The target is a DUF2795 domain-containing protein from Knoellia sp. Soil729.

Target sequence: MSQDLRPQLDEYLSDRCLPATRDELQALLVQRHAPSRVLWELARLPENRRYSDLDQLYAALEAATAPTLPREPY

Starting minibinder: SSALEALLKLLGDNDYFREYQRIFKRVNPEKFRRFEEELAERARGDGPEAIIAAVRVLNEMLREFREVFEEILAQQ

Folding the sequences together gives this model.
Amino acid sequence: MSQDLRPQLDEYLSDRCLPATRDELQALLVQRHAPSRVLWELARLPENRRYSDLDQLYAALEAATAPTLPREPY
Amino acid sequence: SSALEALLKLLGDNDYFREYQRIFKRVNPEKFRRFEEELAERARGDGPEAIIAAVRVLNEMLREFREVFEEILAQQ
């Protein structure tokens, strides 16, 4: 089961931040001093999609695979 | 300026990013140096546009890291 990011994202984002792309949301998280884990979880999102509301964002995070180190990085 | 400094600190404090940096620096130091130079150039600016530009360089670097590592793993 994926970790629940929703409470953490609700602390820093609202529907007023949308529509936005992944990169725009990450920039807002940096400006608002969000924990780095939240920033990295958004890196899983496709770069070209604009999210119209928080439910779209959360659904995309649930569907995306987490960015992880390769198995046996060398 | 303080938001941009926060990004740089978050990147330095993140164990996941530090491990990717360490491995990529060993495997492809020229490409790593180029990304470091681009990130530092983007970090010179203030305000939201500079921060989003730096985030875009970061995400491009993460994509390149993953591609390099996947190529190495496929050779094993």

Every structure and every change in binding described here is computed, not measured.

## Step 1: Pro48

Problem: The binder's Pro48, in helix 4, only grazes target Gln31. Does changing Pro48 to Phe reduce predicted binding?

Solution: No, it increases it, and this variant becomes the current lead. Phe48 rests against target Ala27 and Leu28, probably covering a nonpolar patch that proline cannot reach.

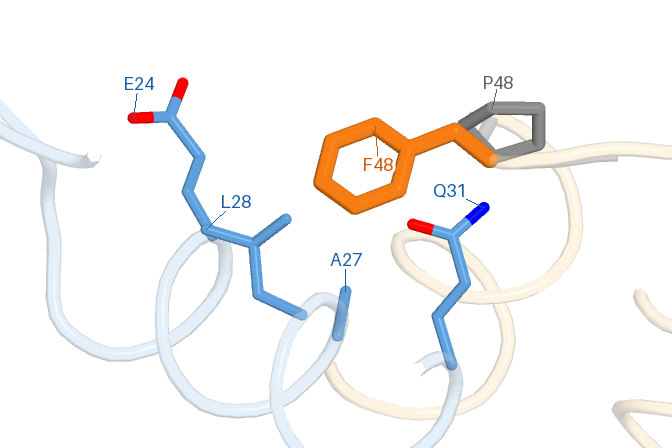
Pro48 to Phe, with the old side chain gray, the new one orange, and target Glu24, Ala27, Leu28 and Gln31 blue. The close-ups each come from a single predicted structure, whose polar contacts are dashed; the text goes by what most predictions agree on, which may be fewer bonds.

## Step 2: Tyr20, Asn59 and Arg63

Problem: The replacements are Tyr20 to Phe in helix 2, and Asn59 to Gln and Arg63 to Tyr in helix 4. Tyr20 hydrogen-bonds to the backbone of target Pro70, and Asn59 to target Asp23 and Gln26, while Arg63 has no lasting contact. Is this variant predicted to bind more strongly?

Solution: No, it appears to bind far more weakly. No reliable pose emerges, so disrupted hydrogen bonds are only a possible cause.

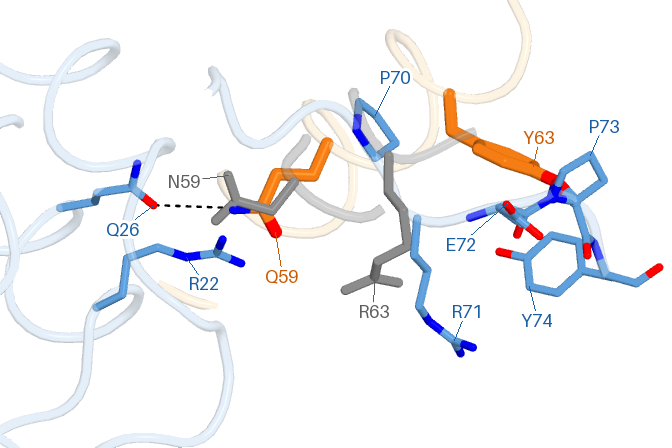
Asn59 to Gln and Arg63 to Tyr, with target Arg22, Gln26 and Pro70 through Tyr74.

## Step 3: Tyr16

Problem: Tyr16, in binder helix 2, leans on target Leu69. Is predicted binding up, down or flat after changing Tyr16 to Glu?

Solution: Flat, so the current lead stays. Glu16 touches and hydrogen-bonds to target Trp40, but lost contacts with target Val30 and Pro73 may offset that.

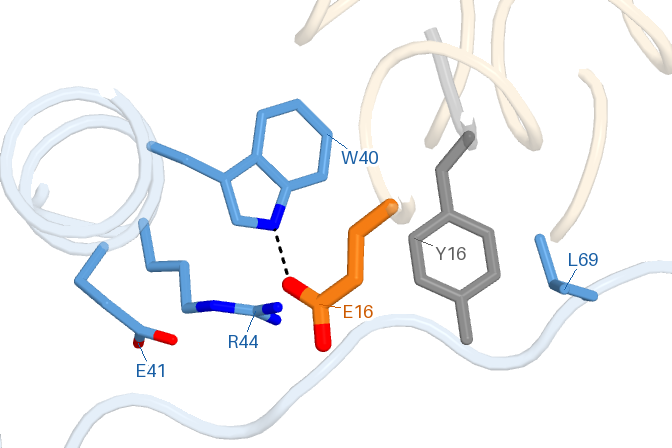
Tyr16 to Glu, with target Trp40, Glu41, Arg44 and Leu69.

## Step 4: Arg56

Problem: Arg56, in binder helix 4, forms a salt bridge with target Asp23. Changing Arg56 to Lys would impair recognition: true?

Solution: Not true; predicted recognition stays steady, probably because lysine is also positive and keeps the bridge here. The current lead retains arginine.

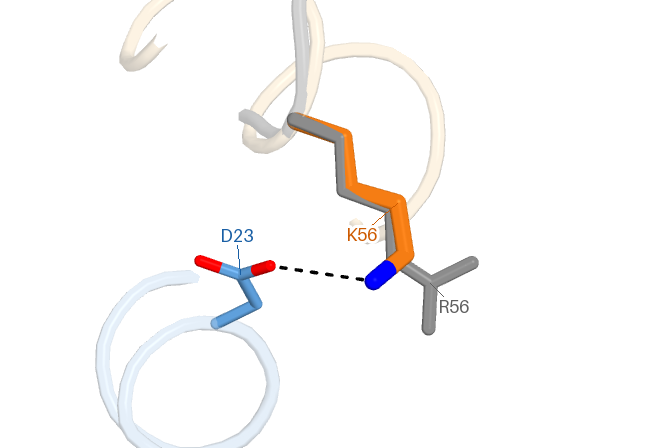
Arg56 to Lys, beside target Asp23.

## Step 5: Ile52, Arg56 and Leu62

Problem: Binder helix 4 changes Ile52 to Asn, Arg56 to Leu and Leu62 to Tyr. The old residues meet target Ala27, Asp23 and Trp40, respectively. Good or bad for predicted binding?

Solution: Very bad, and the binder cannot be placed with confidence. Removing a salt bridge while adding polar groups at two nonpolar contacts could explain it, though no replacement is isolated.

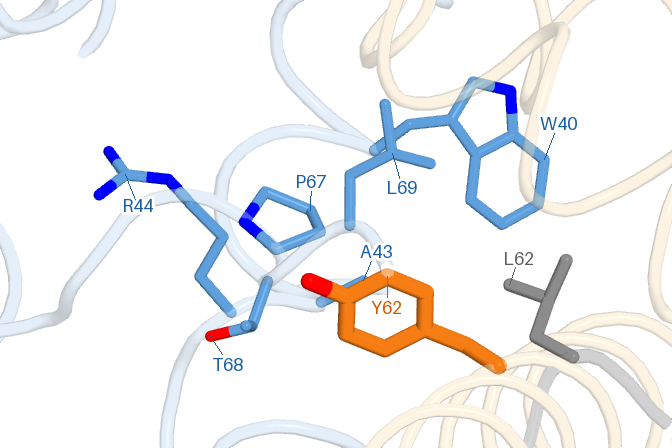
Leu62 to Tyr, with target residues including Trp40, Ala43 and Arg44.

## Step 6: Ala6, Leu10 and Phe17

Problem: This step changes Ala6 to Arg and Leu10 to Val in helix 1, and Phe17 to Pro in helix 2. Ala6 has no stable partner, Leu10 touches target Ser36, and Phe17 touches target Trp40. Can the variant out-bind the current lead?

Solution: Yes, it is predicted to, and all three replacements carry forward. In a shifted pose, Arg6 hydrogen-bonds to target His33 and the Val30 backbone. Val10 nestles against target Ser36, Leu39 and Trp40, and Pro17 keeps the Trp40 contact. The smaller side chains may let the binder settle differently while arginine adds a polar anchor, but the credit belongs to the set.

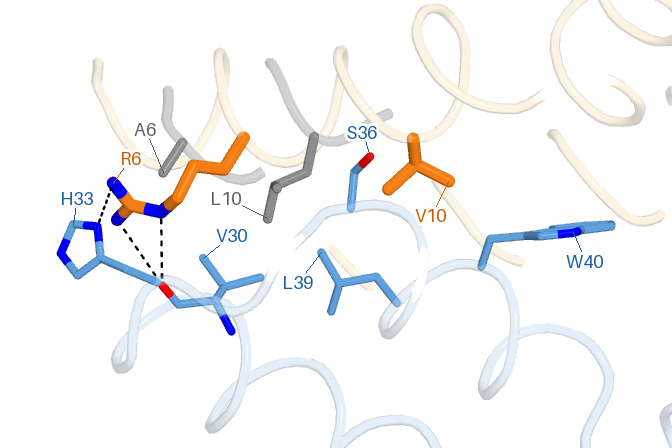
Leu10 to Val and Ala6 to Arg, with the old binder overlaid on the new pose, near target Val30, His33, Ser36, Leu39 and Trp40.

## Step 7: Tyr16 and Ile51

Problem: Binder Tyr16 now touches target Trp40 and Leu69, while Ile51 in helix 4 meets target Ala27, Val30 and Gln31. Does changing Tyr16 to Glu and Ile51 to Val reduce predicted binding?

Solution: No, it increases it, and both join the current lead. Glu16 lies against target Trp40 and forms a salt bridge with Arg37, while Val51 still covers target Ala27 and Val30. Binder Asp46 gains a backbone hydrogen bond to target Gln31. Glu16 alone ties in step 3, so the shifted pose may be what makes it useful, or Val51 may contribute.

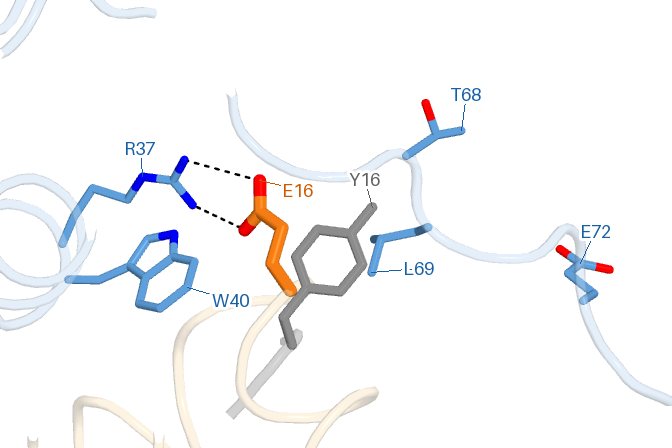
Tyr16 to Glu, with target residues including Arg37, Trp40 and Leu69.

## Step 8: Pro17 and Phe69

Problem: Binder Pro17 touches target Trp40, while Phe69 in helix 4 has no consistent contact. With Pro17 to Asn and Phe69 to Leu, is stronger binding predicted?

Solution: No, it appears much weaker. Asn17 still meets Trp40, but binder Asn14 loses its hydrogen bond to target Ser36, and new polar contacts elsewhere apparently do not compensate. Proline's rigidity may help position the neighboring loop.

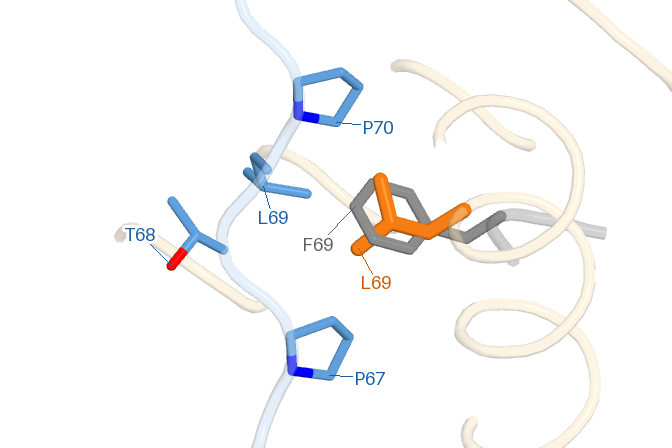
Phe69 to Leu, with target Pro67 through Pro70.

## Step 9: Asn14 and Pro17

Problem: The binder's loop residue Asn14 hydrogen-bonds to target Ser36 and touches Arg37, and binder Pro17 sits on target Trp40. After Asn14 to Leu and Pro17 to Ile, is predicted binding up, down or flat?

Solution: Down. Both new side chains touch Trp40, but leucine's cannot hydrogen-bond to Ser36. That loss may matter even though binder Asp13 takes over the bond.

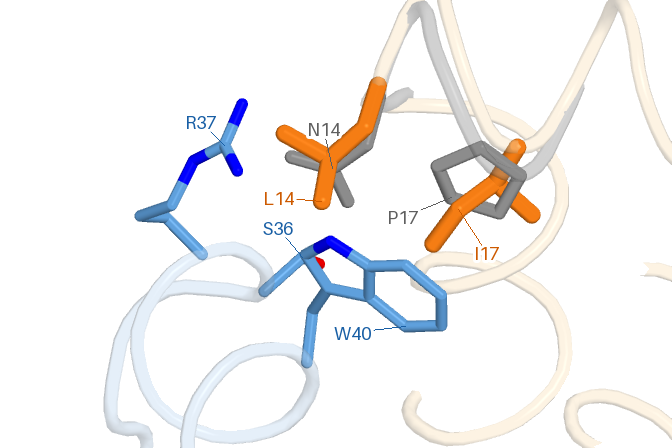
Asn14 to Leu and Pro17 to Ile, with the old binder overlaid on the new pose, near target Ser36, Arg37 and Trp40.

## Step 10: Leu7, Glu19 and Leu73

Problem: The replacements are Leu7 to Val in helix 1, Glu19 to Phe in helix 2 and Leu73 to Pro in helix 4. Only Leu7 has a regular partner, target Val30. These would impair recognition: true?

Solution: True, according to the prediction. The shorter Val7 hardly reaches Val30, and proline may also disturb helix 4.

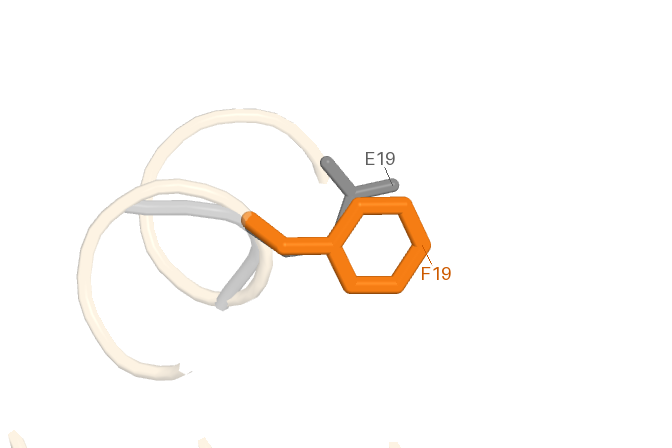
Glu19 to Phe, with the old binder overlaid on the new pose and no target residue near enough to draw.

## Step 11: Asn59

Problem: Binder Asn59 touches target Arg22 and hydrogen-bonds to target Asp23 and Gln26. Is Asn59 to Ala good or bad for predicted binding?

Solution: Bad. Alanine loses both bonds and only brushes Arg22. As a lone replacement, it is good evidence that the amide suits this polar patch.

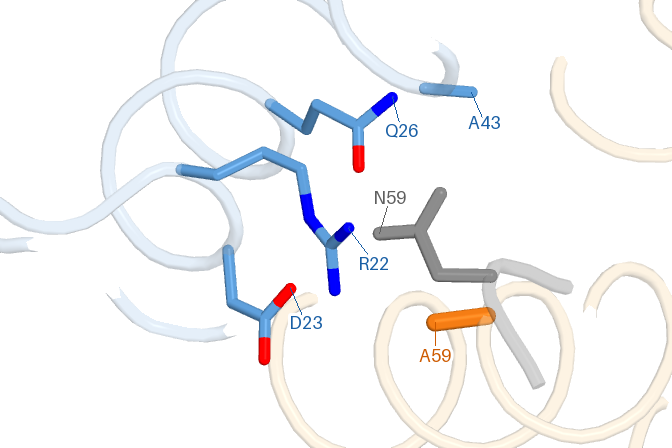
Asn59 to Ala, with target Arg22, Asp23, Gln26 and Ala43.

## Step 12: Pro17 and Tyr20

Problem: Binder Pro17 and Tyr20 both rest on target Trp40. Can a variant with Pro17 to Ile and Tyr20 to Arg out-bind the current lead?

Solution: No, it is predicted to fall short. Ile17 keeps the contact, but binder Arg20 and Glu16 do not, which probably leaves the tryptophan ring less well covered.

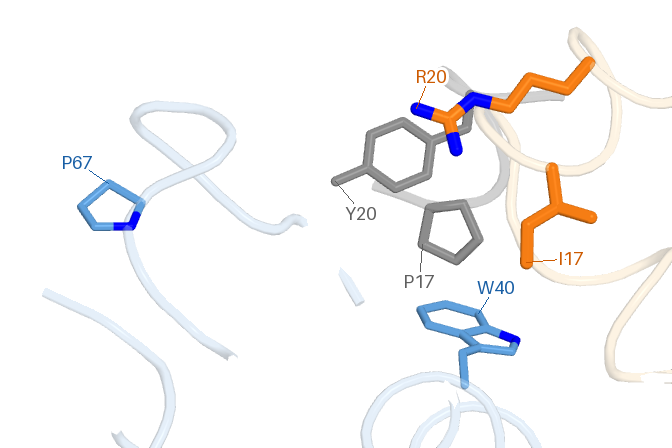
Pro17 to Ile and Tyr20 to Arg, with target Trp40 and Pro67.

## Step 13: Leu7, Glu19 and Asn59

Problem: Binder Leu7 meets target Val30, Glu19 has no settled contact, and Asn59 bonds to target Asp23 and Gln26. Do Leu7 to Phe, Glu19 to Tyr and Asn59 to Ile reduce predicted binding?

Solution: Yes, sharply, leaving no trustworthy pose to inspect. Isoleucine cannot supply asparagine's hydrogen bonds, which fits step 11, although the other replacements may add to the loss.

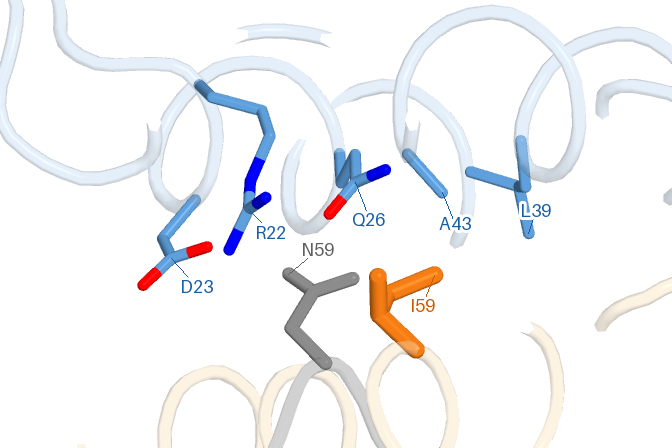
Asn59 to Ile, with target residues including Arg22, Asp23 and Gln26.

## Step 14: Pro17, Arg26 and Leu62

Problem: Binder Pro17 and Leu62 touch target Trp40, while Arg26 in helix 2 has no firm partner. With Pro17 to Val, Arg26 to Lys and Leu62 to Trp, is stronger binding predicted?

Solution: No, it appears weaker. Trp62 spreads across target Leu39, Trp40 and Ala43, but binder Asn14 and Asp46 lose their hydrogen bonds, and binder Glu16 approaches the like-charged target Glu41. These costs may outweigh the broader contact.

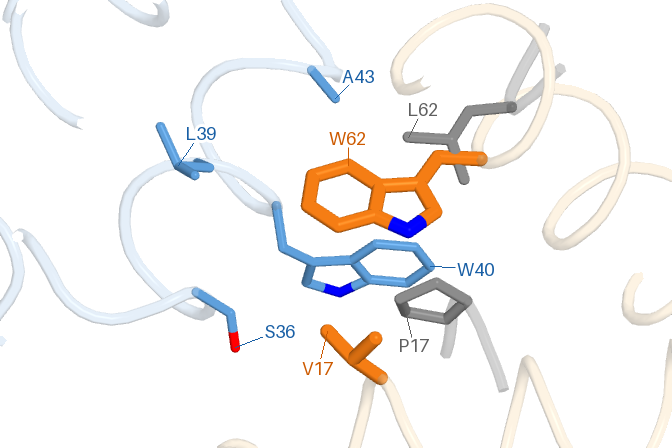
Leu62 to Trp and Pro17 to Val, with target Ser36, Leu39, Trp40 and Ala43.

## Step 15: Asn14 and Arg56

Problem: Binder Asn14 bonds to target Ser36, and Arg56 pairs with target Asp23. Up, down or flat: predicted binding after Asn14 to Gln and Arg56 to Lys?

Solution: Down. Gln14 keeps its bond, but Lys56 makes no salt bridge this time, and binder Ile52 loses target Asp23 and Glu24. Since lysine is tolerated in step 4, the longer glutamine or the changed pose may be responsible.

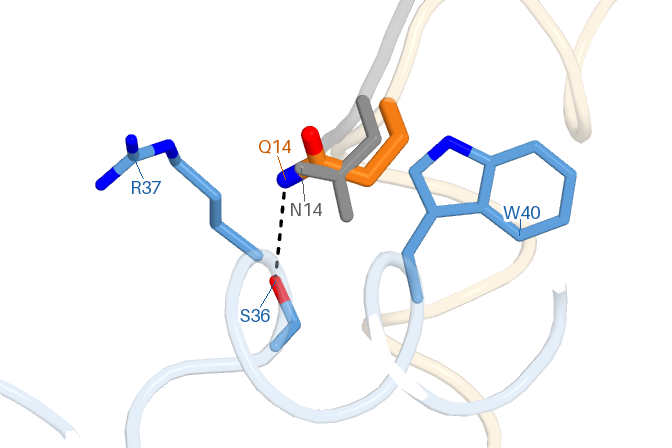
Asn14 to Gln, with target Ser36, Arg37 and Trp40.

## Step 16: Val10, Asn14 and Leu62

Problem: Binder Val10 touches target Ser36, Leu39 and Trp40, with Asn14 also engaging Ser36 and Leu62 engaging Trp40. Val10 to Leu, Asn14 to Asp and Leu62 to Trp would impair recognition: true?

Solution: True, and the predicted loss is large. Leu10 reaches only Ser36, and Asp14 bonds to the backbone of target Arg37 instead. Trp62 again spreads out while binder Glu16 nears target Glu41, suggesting that extra bulk upsets the fit.

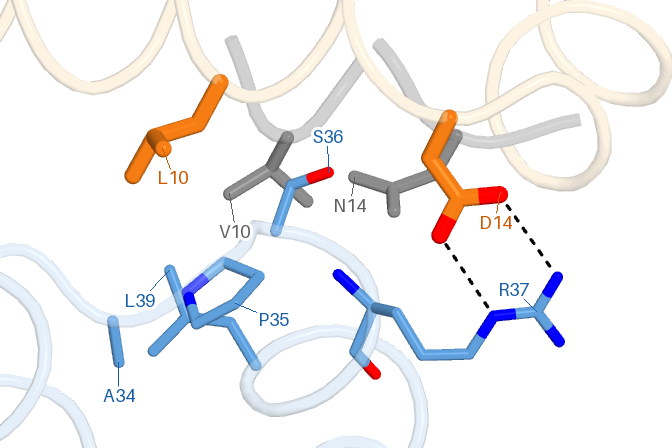
Val10 to Leu and Asn14 to Asp, with the old binder overlaid on the new pose, near target Ser36, Arg37 and Leu39.

## Step 17: Glu36

Problem: Glu36, in binder helix 3, makes no sustained target contact. Is Glu36 to Ile good or bad for predicted binding?

Solution: Very bad. Ile36 has no partner either, yet the pose shifts and binder Asn14 and Asp46 lose their hydrogen bonds to the target. The contacts do not explain why it moves.

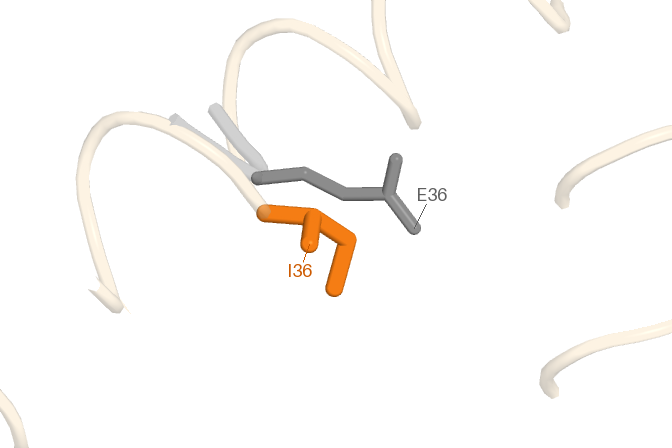
Glu36 to Ile, with no target residue close enough to show.

## Step 18: Leu7 and Lys9

Problem: In binder helix 1, Leu7 touches target Val30 and Lys9 makes a backbone hydrogen bond to target Ser36. Can a variant with Leu7 to Phe and Lys9 to Arg out-bind the current lead?

Solution: No, its predicted binding falls short. Phe7 still meets Val30, but neither Arg9 nor binder Asn14 bonds to Ser36. The bulkier residues may nudge the helix out of position.

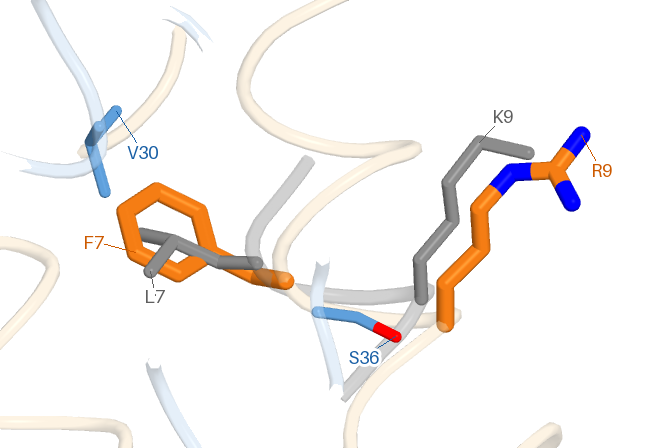
Leu7 to Phe and Lys9 to Arg, with target Val30 and Ser36.

## Step 19: Gly47

Problem: Gly47, in a binder loop, just skims target Gln31. Does Gly47 to Thr reduce predicted binding?

Solution: No, it holds, probably because threonine is equally peripheral to Gln31. The current lead keeps glycine.

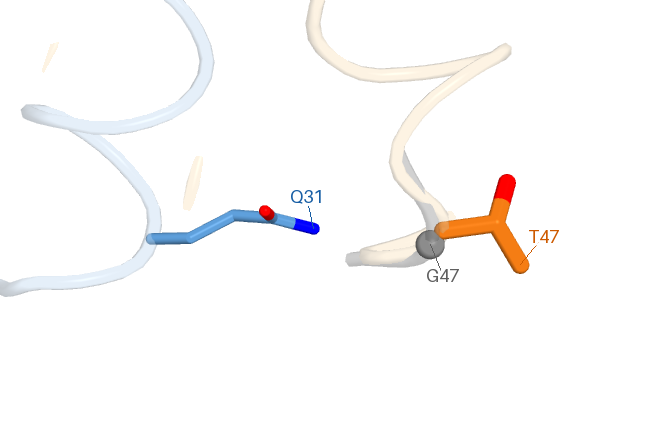
Gly47 to Thr, beside target Gln31.

## What this target wants

The best design comes from step 7 and is predicted to bind far better than the start. It carries Ala6 to Arg, Leu10 to Val, Tyr16 to Glu, Phe17 to Pro, Pro48 to Phe and Ile51 to Val.

Final sequence: SSALERLLKVLGDNDEPREYQRIFKRVNPEKFRRFEEELAERARGDGFEAVIAAVRVLNEMLREFREVFEEILAQQ

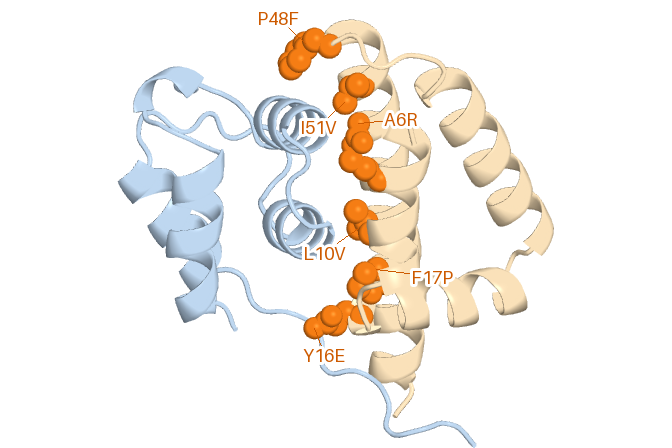
The final complex, with the target pale blue, the binder pale orange and side chains that differ from the start as orange spheres.

The predictions favor nonpolar cover for two target patches. Binder Leu7, Phe48, Val51, Ile52 and Val55 cover the surface around target Ala27, Leu28 and Val30, with the aromatic Phe48 the only gain shown in isolation. Binder Val10, Pro17, Tyr20 and Leu62 gather around target Trp40.

They also favor well-matched polar partners: the short amides of binder Asn59 for target Asp23 and Gln26 and of binder Asn14 for target Ser36, a positive charge at binder position 56 for Asp23, a negative one at 16 for target Arg37, and arginine at 6 for target His33.

The predictions argue against removing the binder's Asn59 amide or putting isoleucine at position 36, even though that site lies outside the interface. Variants that replace binder Leu7, Asn14, Pro17 or Tyr20, or put a large aromatic at 62, also fare worse, although those replacements are only tested in combination.